The target is the Nucleoporin Nup133/Nup155-like C-terminal domain-containing protein of Amphimedon queenslandica.

Target sequence: MRERLIQIQSPFVEDFLKYTATLQQDNTPLLDILWRYYERNKNYIAAARILDQLARKESVELTLSRRLEYISRAVMCAKSCGSVSSVSGEGEFLHELEEKMEVARIQLSILQGIQSLHHSQHTQQAITELNSKLMDVSQLYGDFADPFNLSECKLSIVHCAGHFDVTLIESLWSEIIEQELQSTLGNDRDTRMQSMRDRLLRLGKLYSRNDSYFPT

Starting minibinder sequence: SSDDDKLEKRGKQAKKAFKKFVKILENGGDSDDELEKIVRSLIKLLENFIEIVDDVDSDNERKKKIKRFIETIIIIAKAFLKFIKINKKN

Folding the sequences together gives this model.
Amino acid sequence: MRERLIQIQSPFVEDFLKYTATLQQDNTPLLDILWRYYERNKNYIAAARILDQLARKESVELTLSRRLEYISRAVMCAKSCGSVSSVSGEGEFLHELEEKMEVARIQLSILQGIQSLHHSQHTQQAITELNSKLMDVSQLYGDFADPFNLSECKLSIVHCAGHFDVTLIESLWSEIIEQELQSTLGNDRDTRMQSMRDRLLRLGKLYSRNDSYFPT
Amino acid sequence: SSDDDKLEKRGKQAKKAFKKFVKILENGGDSDDELEKIVRSLIKLLENFIEIVDDVDSDNERKKKIKRFIETIIIIAKAFLKFIKINKKN
């Protein structure tokens, strides 16, 4: 049924899907049909707007991974319209989607960091909250990355925000060094050194790909 | 302009300095004492390089980007130096 509806190019199908979506408490399945209908009919901006709506829904039934899939597809759709006009509003929409996608990827890294911690009521509540909606960098830092001591995630947020605060960045690197010293305690000196070098190499590769140190 | 050409050169030099730091992380030093000396030398080079970038008489977003990149390398190198010194105690 979904593939048949998507293939039909008719205003009646669009109106039917929109109306039916407003009637349901959980309209995710119908919105999934609607953005695919728009995409198949080459209305890429309309598809991107529905995907953005899906990613932003506050819901206990959507995972963060699904939200990231939706926002990533929204970026692809917005690029596919071929409209890169600085004054049309479509360029601003694409830029907004790309920022949301970057922040959502950081949110996923925080979720994964918390999932790797010892299970508790506190970590489980955080996992539930992080899946329930897309969050901004201030909330991600203050409510999750900092309380759970996720120093690399805090560093990612600082870089994403373009906030070059030397004192903060120095303190985050001190945290990373102390964590490495603690996690390698009991290992021989050469093993500890190689572990630190490997961690710095991984983070250095992240820096070479990330332009947040060089705001446009 | 000639200021844009100077900043292009300084950007390339900054990328070379980052690649040098990566090489030090991969293979630097036969001992912890040698590694410490190499990292100290890199930090000194980068601090002098900031002054060279500052001498470019240019307005400023590209200059700021280059300086921030170099400062980030310095911060990381200083953190690594602290680790080396603590780890040598063993």
């Amino acid at each position: 049924m979904r593939e048949r509806l998507i293939q039909i190019q008719s205003p009646f199908v669009e109106d039917f899907l929109k109306y039916t979506a407003t009637l349901q408490q959980d309209n995710t399945p119908l919105l999934d049909i609607l953005w695919r209908y728009y995409e198949r009919n080459k209305n890429y901006i309309a598809a991107a707007r529905i995907l953005d709506q899906l990613a932003r829904k506050e819901s206990v039934e959507l995972t963060l991974s699904r939200r990231l899939e939706y926002i990533s597809r929204a970026v692809m759709c917005a690029k596919s319209c071929g409209s890169v006009s600085s004054v049309s509003g479509e360029g601003e929409f694409l830029h907004e989607l790309e920022e949301k996608m970057e922040v959502a990827r950081i949110q996923l890294s925080i979720l994964q960091g918390i999932q790797s911690l010892h299970h508790s009521q506190h970590t489980q509540q955080a996992i539930t909250e992080l899946n329930s909606k897309l969050m901004d960098v201030s909330q991600l830092y203050g409510d999750f990355a900092d309380p759970f001591n996720l120093s690399e995630c805090k560093l990612s947020i600082v870089h994403c925000a373009g906030h070059f605060d030397v004192t903060l960045i120095e303190s985050l690197w001190s945290e990373i060094i102390e964590q490495e010293l603690q996690s390698t305690l009991g290992n021989d000196r050469d093993t500890r050194m190689q572990s630190m070098r490997d961690r710095l190499l991984r983070l250095g590769k992240l820096y070479s790909r990330n332009d947040s140190y060089f705001p446009t | 302009s000639s200021d844009d050409d100077k900043l292009e050169k300084r950007g390339k030099q900054a990328k070379k300095a980052f690649k040098k730091f990566v090489k030090i992380l991969e293979n630097g030093g036969d001992s912890d004492d040698e590694l410490e000396k190499i990292v100290r030398s890199l930090i000194k080079l980068l601090e002098n390089f900031i002054e060279i970038v500052d001498d470019v008489d240019s307005d400023n977003e590209r200059k700021k980007k280059i300086k921030r990149f170099i400062e980030t390398i310095i911060i990381i190198a200083k953190a690594f130096l602290k680790f080396i010194k603590i780890n040598k105690k063993n």

All structures and all effects of sequence changes described here come from computational prediction, not from measurement.

## Variant 1: R62Y

What does R62Y, in the binder's third helix, do to the starting design?

Prediction: Binding is expected to stay about the same. R62 has no stable contact, whereas the tyrosine rests against target P215, and binder I66 now meets target F214. The added contacts bring no clear benefit, so the starting design remains the incumbent.

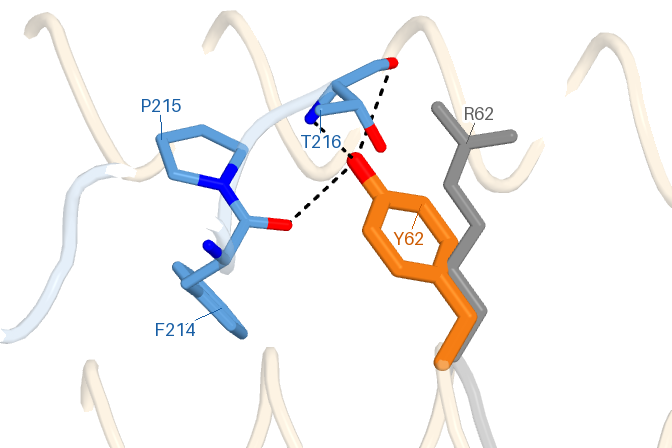
R62Y beside target F214, P215 and T216, with the old side chain gray, the new one orange and target residues blue. Each close-up shows one of several predicted models, with close polar atoms joined by dashes; some don't hold up in repeat predictions, and the text doesn't count them.

## Variant 2: E71R and K88S

How does the binder fare with E71R and K88S, both in helix 3?

Prediction: The predicted effect is negative, and both edits are dropped. Binder position 71 still lies against target F164, and 88 still grazes target R189. Binder I24 loses its backbone hydrogen bond to target R197, but the contacts do not show which edit is responsible.

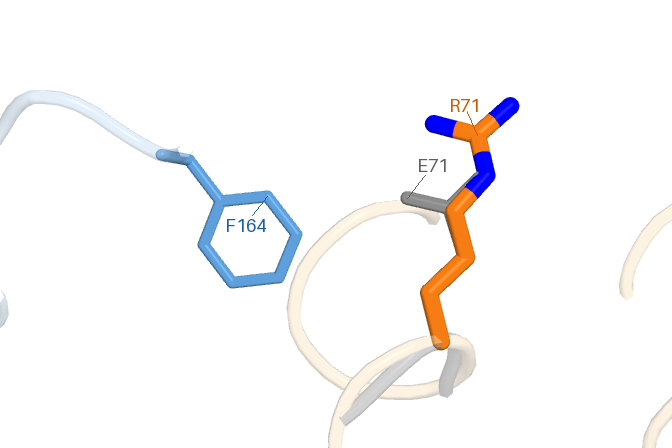
E71R beside target F164.

## Variant 3: E61D and K65R

Do E61D and K65R, which preserve charge in helix 3, make a difference?

Prediction: Computed binding hardly moves, and the incumbent stays. Neither acid at binder position 61 has a steady partner. Binder K65 sits against target P215, while the arginine only brushes target S212, F214 and P215, apparently an even trade.

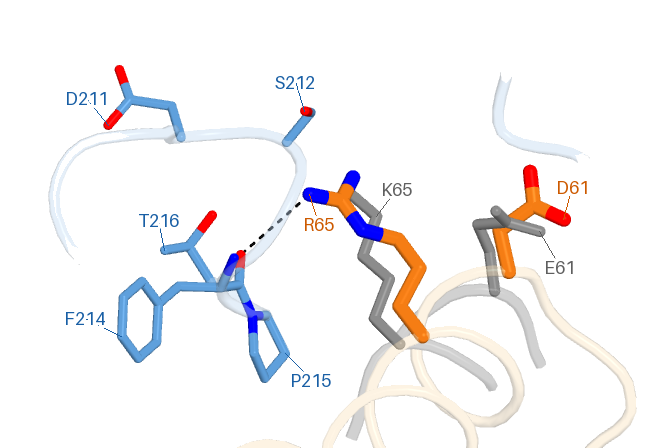
K65R and E61D with target D211, S212, F214, P215 and T216.

## Variant 4: T72L and F83I

What follows when helix 3 takes T72L and F83I?

Prediction: A large predicted loss rules the pair out. In the incumbent, T72 skims target F164 and Y213, while F83 nestles among target I177, E180, L181, R192, M193 and M196. The variant cannot be placed reliably on the target. A smaller, branched isoleucine may fill that pocket poorly, though T72L could also contribute.

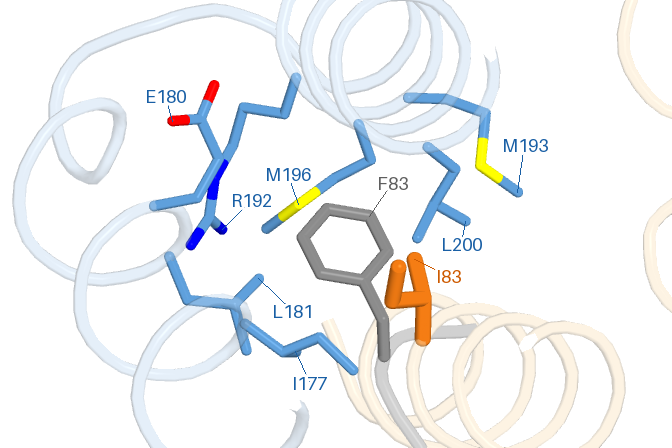
F83I among target I177, E180, L181, R192, M193, M196 and L200.

## Variant 5: I76R

What happens when I76R puts a charge in the middle of helix 3?

Prediction: Predicted binding is stronger, and this variant becomes the incumbent. Both side chains lie against target W173, and binder F18 loses contact with target G204. Arginine can interact favorably with an aromatic ring through its positive charge, which may explain the gain.

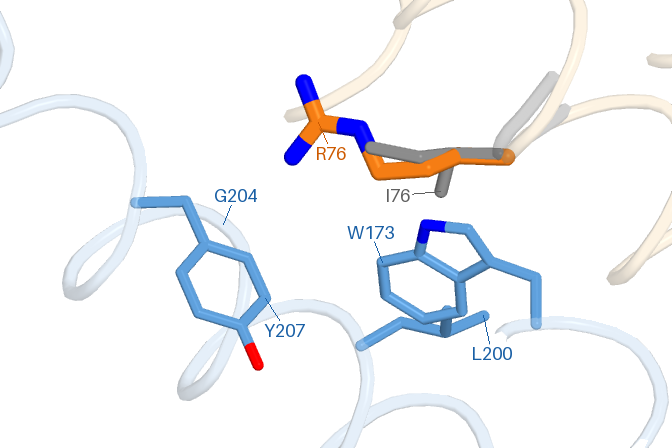
I76R with target W173, L200, G204 and Y207.

## Variant 6: L25Q and K88L

How do L25Q in helix 1 and K88L in helix 3 compare with the incumbent?

Prediction: Modelled binding is far weaker, so neither is kept. Binder L25 had touched target L200 and L201, its backbone hydrogen-bonding to target R197, while K88 scarcely reached target R189. No dependable binding arrangement emerges afterward. A polar glutamine facing two leucines is the likelier cause.

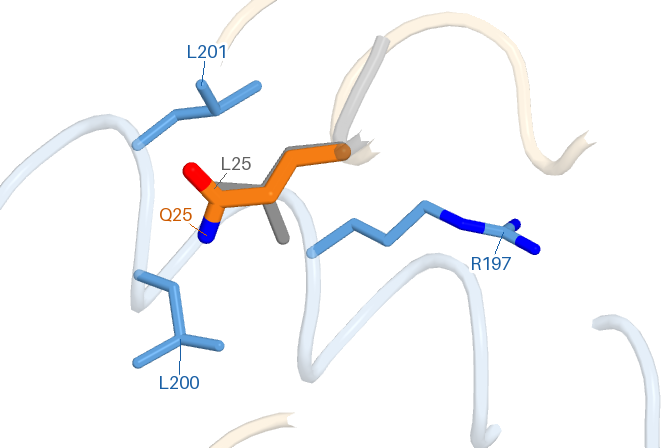
L25Q with target R197, L200 and L201.

## Variant 7: L25M and E26D

What about the conservative pair L25M and E26D in helix 1?

Prediction: The predicted effect is strongly negative, and the incumbent stands. Methionine keeps the leucine's contacts and also leans on target R197, aspartate meets target L201 as glutamate did, and binder I66 picks up target F214. These contacts do not explain the loss.

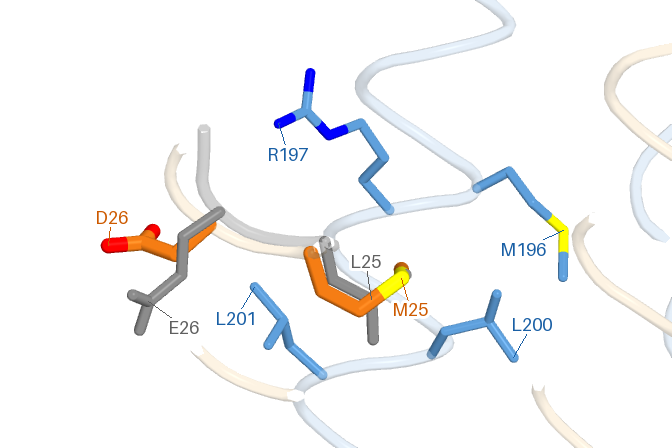
L25M and E26D with target M196, R197, L200 and L201.

## Variant 8: S2R

Does S2R, near the binder's amino terminus, matter?

Prediction: The predicted effect is neutral, and the edit is left behind. Neither serine nor arginine makes lasting contact with the target here.

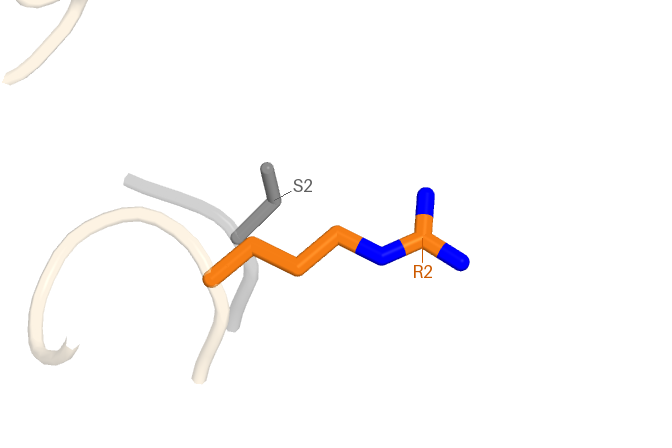
S2R, with no target residue near enough to draw.

## Variant 9: F83Y

What comes of adding a hydroxyl to a helix 3 ring through F83Y?

Prediction: The result is a large predicted loss, so phenylalanine stays. Tyrosine keeps the same pocket neighbors and adds a hydrogen bond to the backbone of target R192, while binder L35 parts from target M193. The largely nonpolar pocket may accommodate the hydroxyl poorly, at a cost the new bond cannot repay.

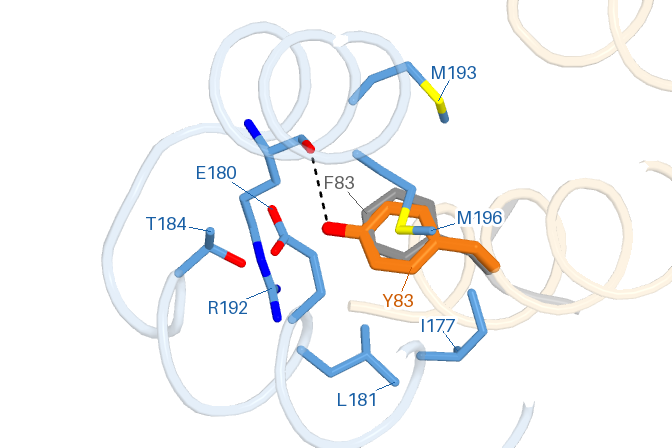
F83Y among target I177, E180, L181, T184, R192, M193 and M196.

## Variant 10: A79M and I86Y

How does helix 3 respond to the larger side chains of A79M and I86Y?

Prediction: Predicted binding is much weaker, and both are discarded. Binder A79 touches target I177, and methionine reaches target W173 as well. Position 86 meets target L181 either way. Extra bulk may crowd a close fit, but the two effects cannot be separated.

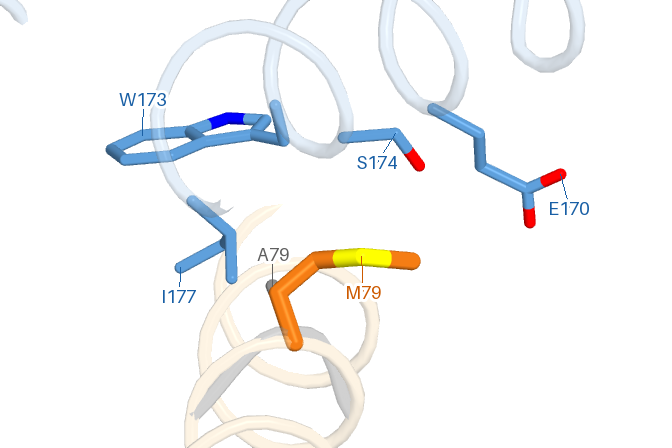
A79M with target E170, W173, S174 and I177.

## Variant 11: R76Y and I84W

What do two aromatic edits in helix 3, R76Y and I84W, bring?

Prediction: They bring a predicted loss and are not retained. Tyrosine extends beyond target W173 to L200, L203, G204 and Y207, hydrogen-bonding to the L200 backbone. Position 84 stays on target M193, and binder F18 gains target G204, Y207 and S208.

However, binder L25 loses its hydrogen bond to target R197, binder D32 its salt bridge to target R189, and binder L35 its contact with target M193. The rings may improve packing in one region by unseating another.

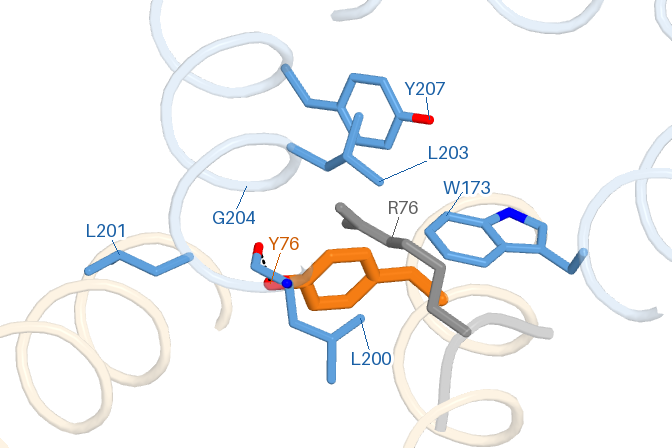
R76Y with target W173, L200, L201, L203, G204 and Y207.

## Variant 12: F18Y and R62Y

What if F18Y in helix 1 accompanies R62Y in helix 3?

Prediction: The pair yields a predicted gain and joins I76R in the incumbent. Binder F18 only grazed target S208, whereas Y18 hydrogen-bonds to it. Y62 reaches target P215, where arginine had no steady partner. R62Y alone was neutral in the starting design, which suggests that F18Y or the combination matters.

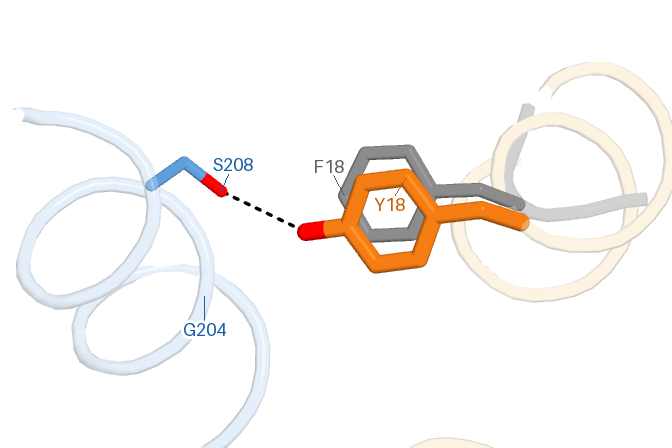
F18Y with target G204 and S208.

## Variant 13: K88W

Does K88W, near the end of helix 3, shift the balance?

Prediction: Modelled binding is essentially unchanged, and the incumbent holds. Tryptophan settles against target R189, which lysine hardly reached, and the backbone of binder G28 gains a hydrogen bond to target R197. Extra packing at this edge seems to count for little.

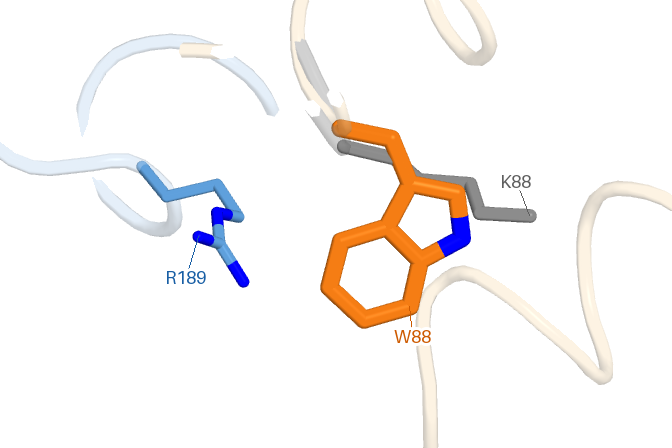
K88W beside target R189.

## Variant 14: E26D

What does E26D in helix 1 do by itself?

Prediction: There is no clear predicted change, so glutamate stays. The shorter aspartate loosens the contact with target L201 and brushes target R197, to which the binder G28 backbone now hydrogen-bonds. This points to L25M as the main problem in variant 7, although the incumbent has since changed.

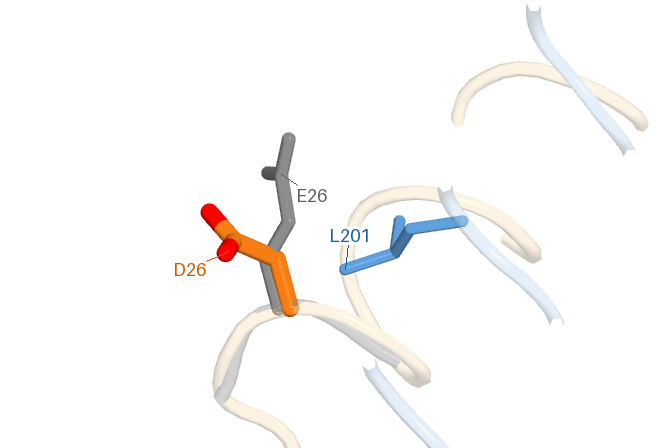
E26D beside target L201.

## Variant 15: K15L

What is the effect of removing a helix 1 charge with K15L?

Prediction: Computed binding stays level, and the edit is not adopted. Leucine keeps the lysine's packing against target F214 and P215 but lacks its hydrogen bond to the P215 backbone. Binder Y18 trades its bond to target S208 for contact with target F214. Neither hydrogen bond therefore looks essential.

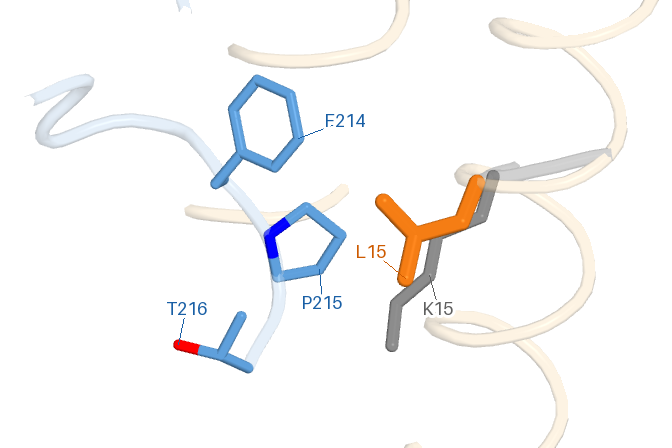
K15L with target F214, P215 and T216.

## Variant 16: L25K and D32S

Where do L25K in helix 1 and D32S in helix 2 lead?

Prediction: Predicted binding is far weaker, and the incumbent is retained. Binder L25 had covered target L200 and L201, and binder D32 had paired with target R189. The variant has no trustworthy placement. A charge on the nonpolar patch, the missing salt bridge, or both could be responsible.

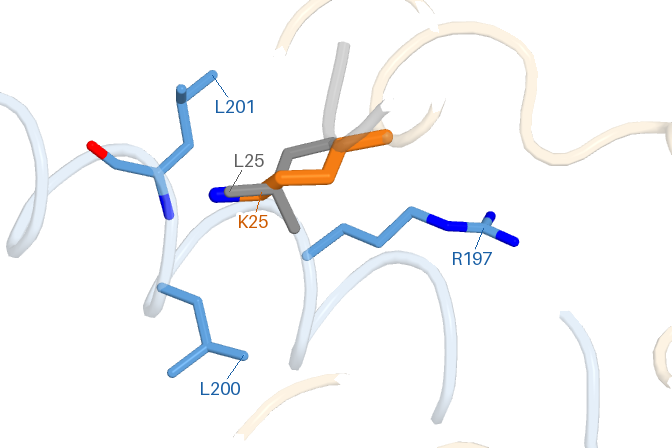
L25K with target R197, L200 and L201.

## What the predictions favor

The best design is variant 12, which carries F18Y, R62Y and I76R and has far stronger predicted binding than the start.

Final sequence: SSDDDKLEKRGKQAKKAYKKFVKILENGGDSDDELEKIVRSLIKLLENFIEIVDDVDSDNEYKKKIKRFIETIIIRAKAFLKFIKINKKN

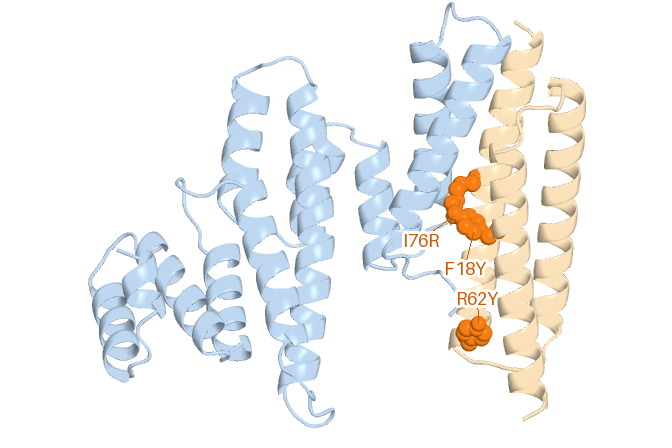
The final complex, with the target pale blue, the binder pale orange and side chains that differ from the start as orange spheres.

The predictions favor a largely nonpolar face on binder helix 3, where I75, A79, F80, F83, I84 and I86 cover a target surface that includes W173, I177, L181, M193 and M196. Phenylalanine is preferred at 83, where even tyrosine is costly. From helix 1, leucine at 25 suits target L200 and L201. Every variant replacing it shows a large predicted loss, though each carries a second edit.

Around this core, the predictions favor arginine at binder position 76 against target W173, and tyrosines at 18 and 62, taken together, near target S208 and P215. The salt bridge from binder D32 to target R189 seems worth preserving, although it is never tested alone. Binder positions 2, 15, 26, 61, 65 and 88 each tolerate at least one substitution.

The changes to avoid are replacing binder L25 or F83, enlarging 79 and 86 together, and the pairs R76Y with I84W and E71R with K88S. Additional contacts alone are a poor guide here, since several variants gain them while predicted binding stays flat or falls.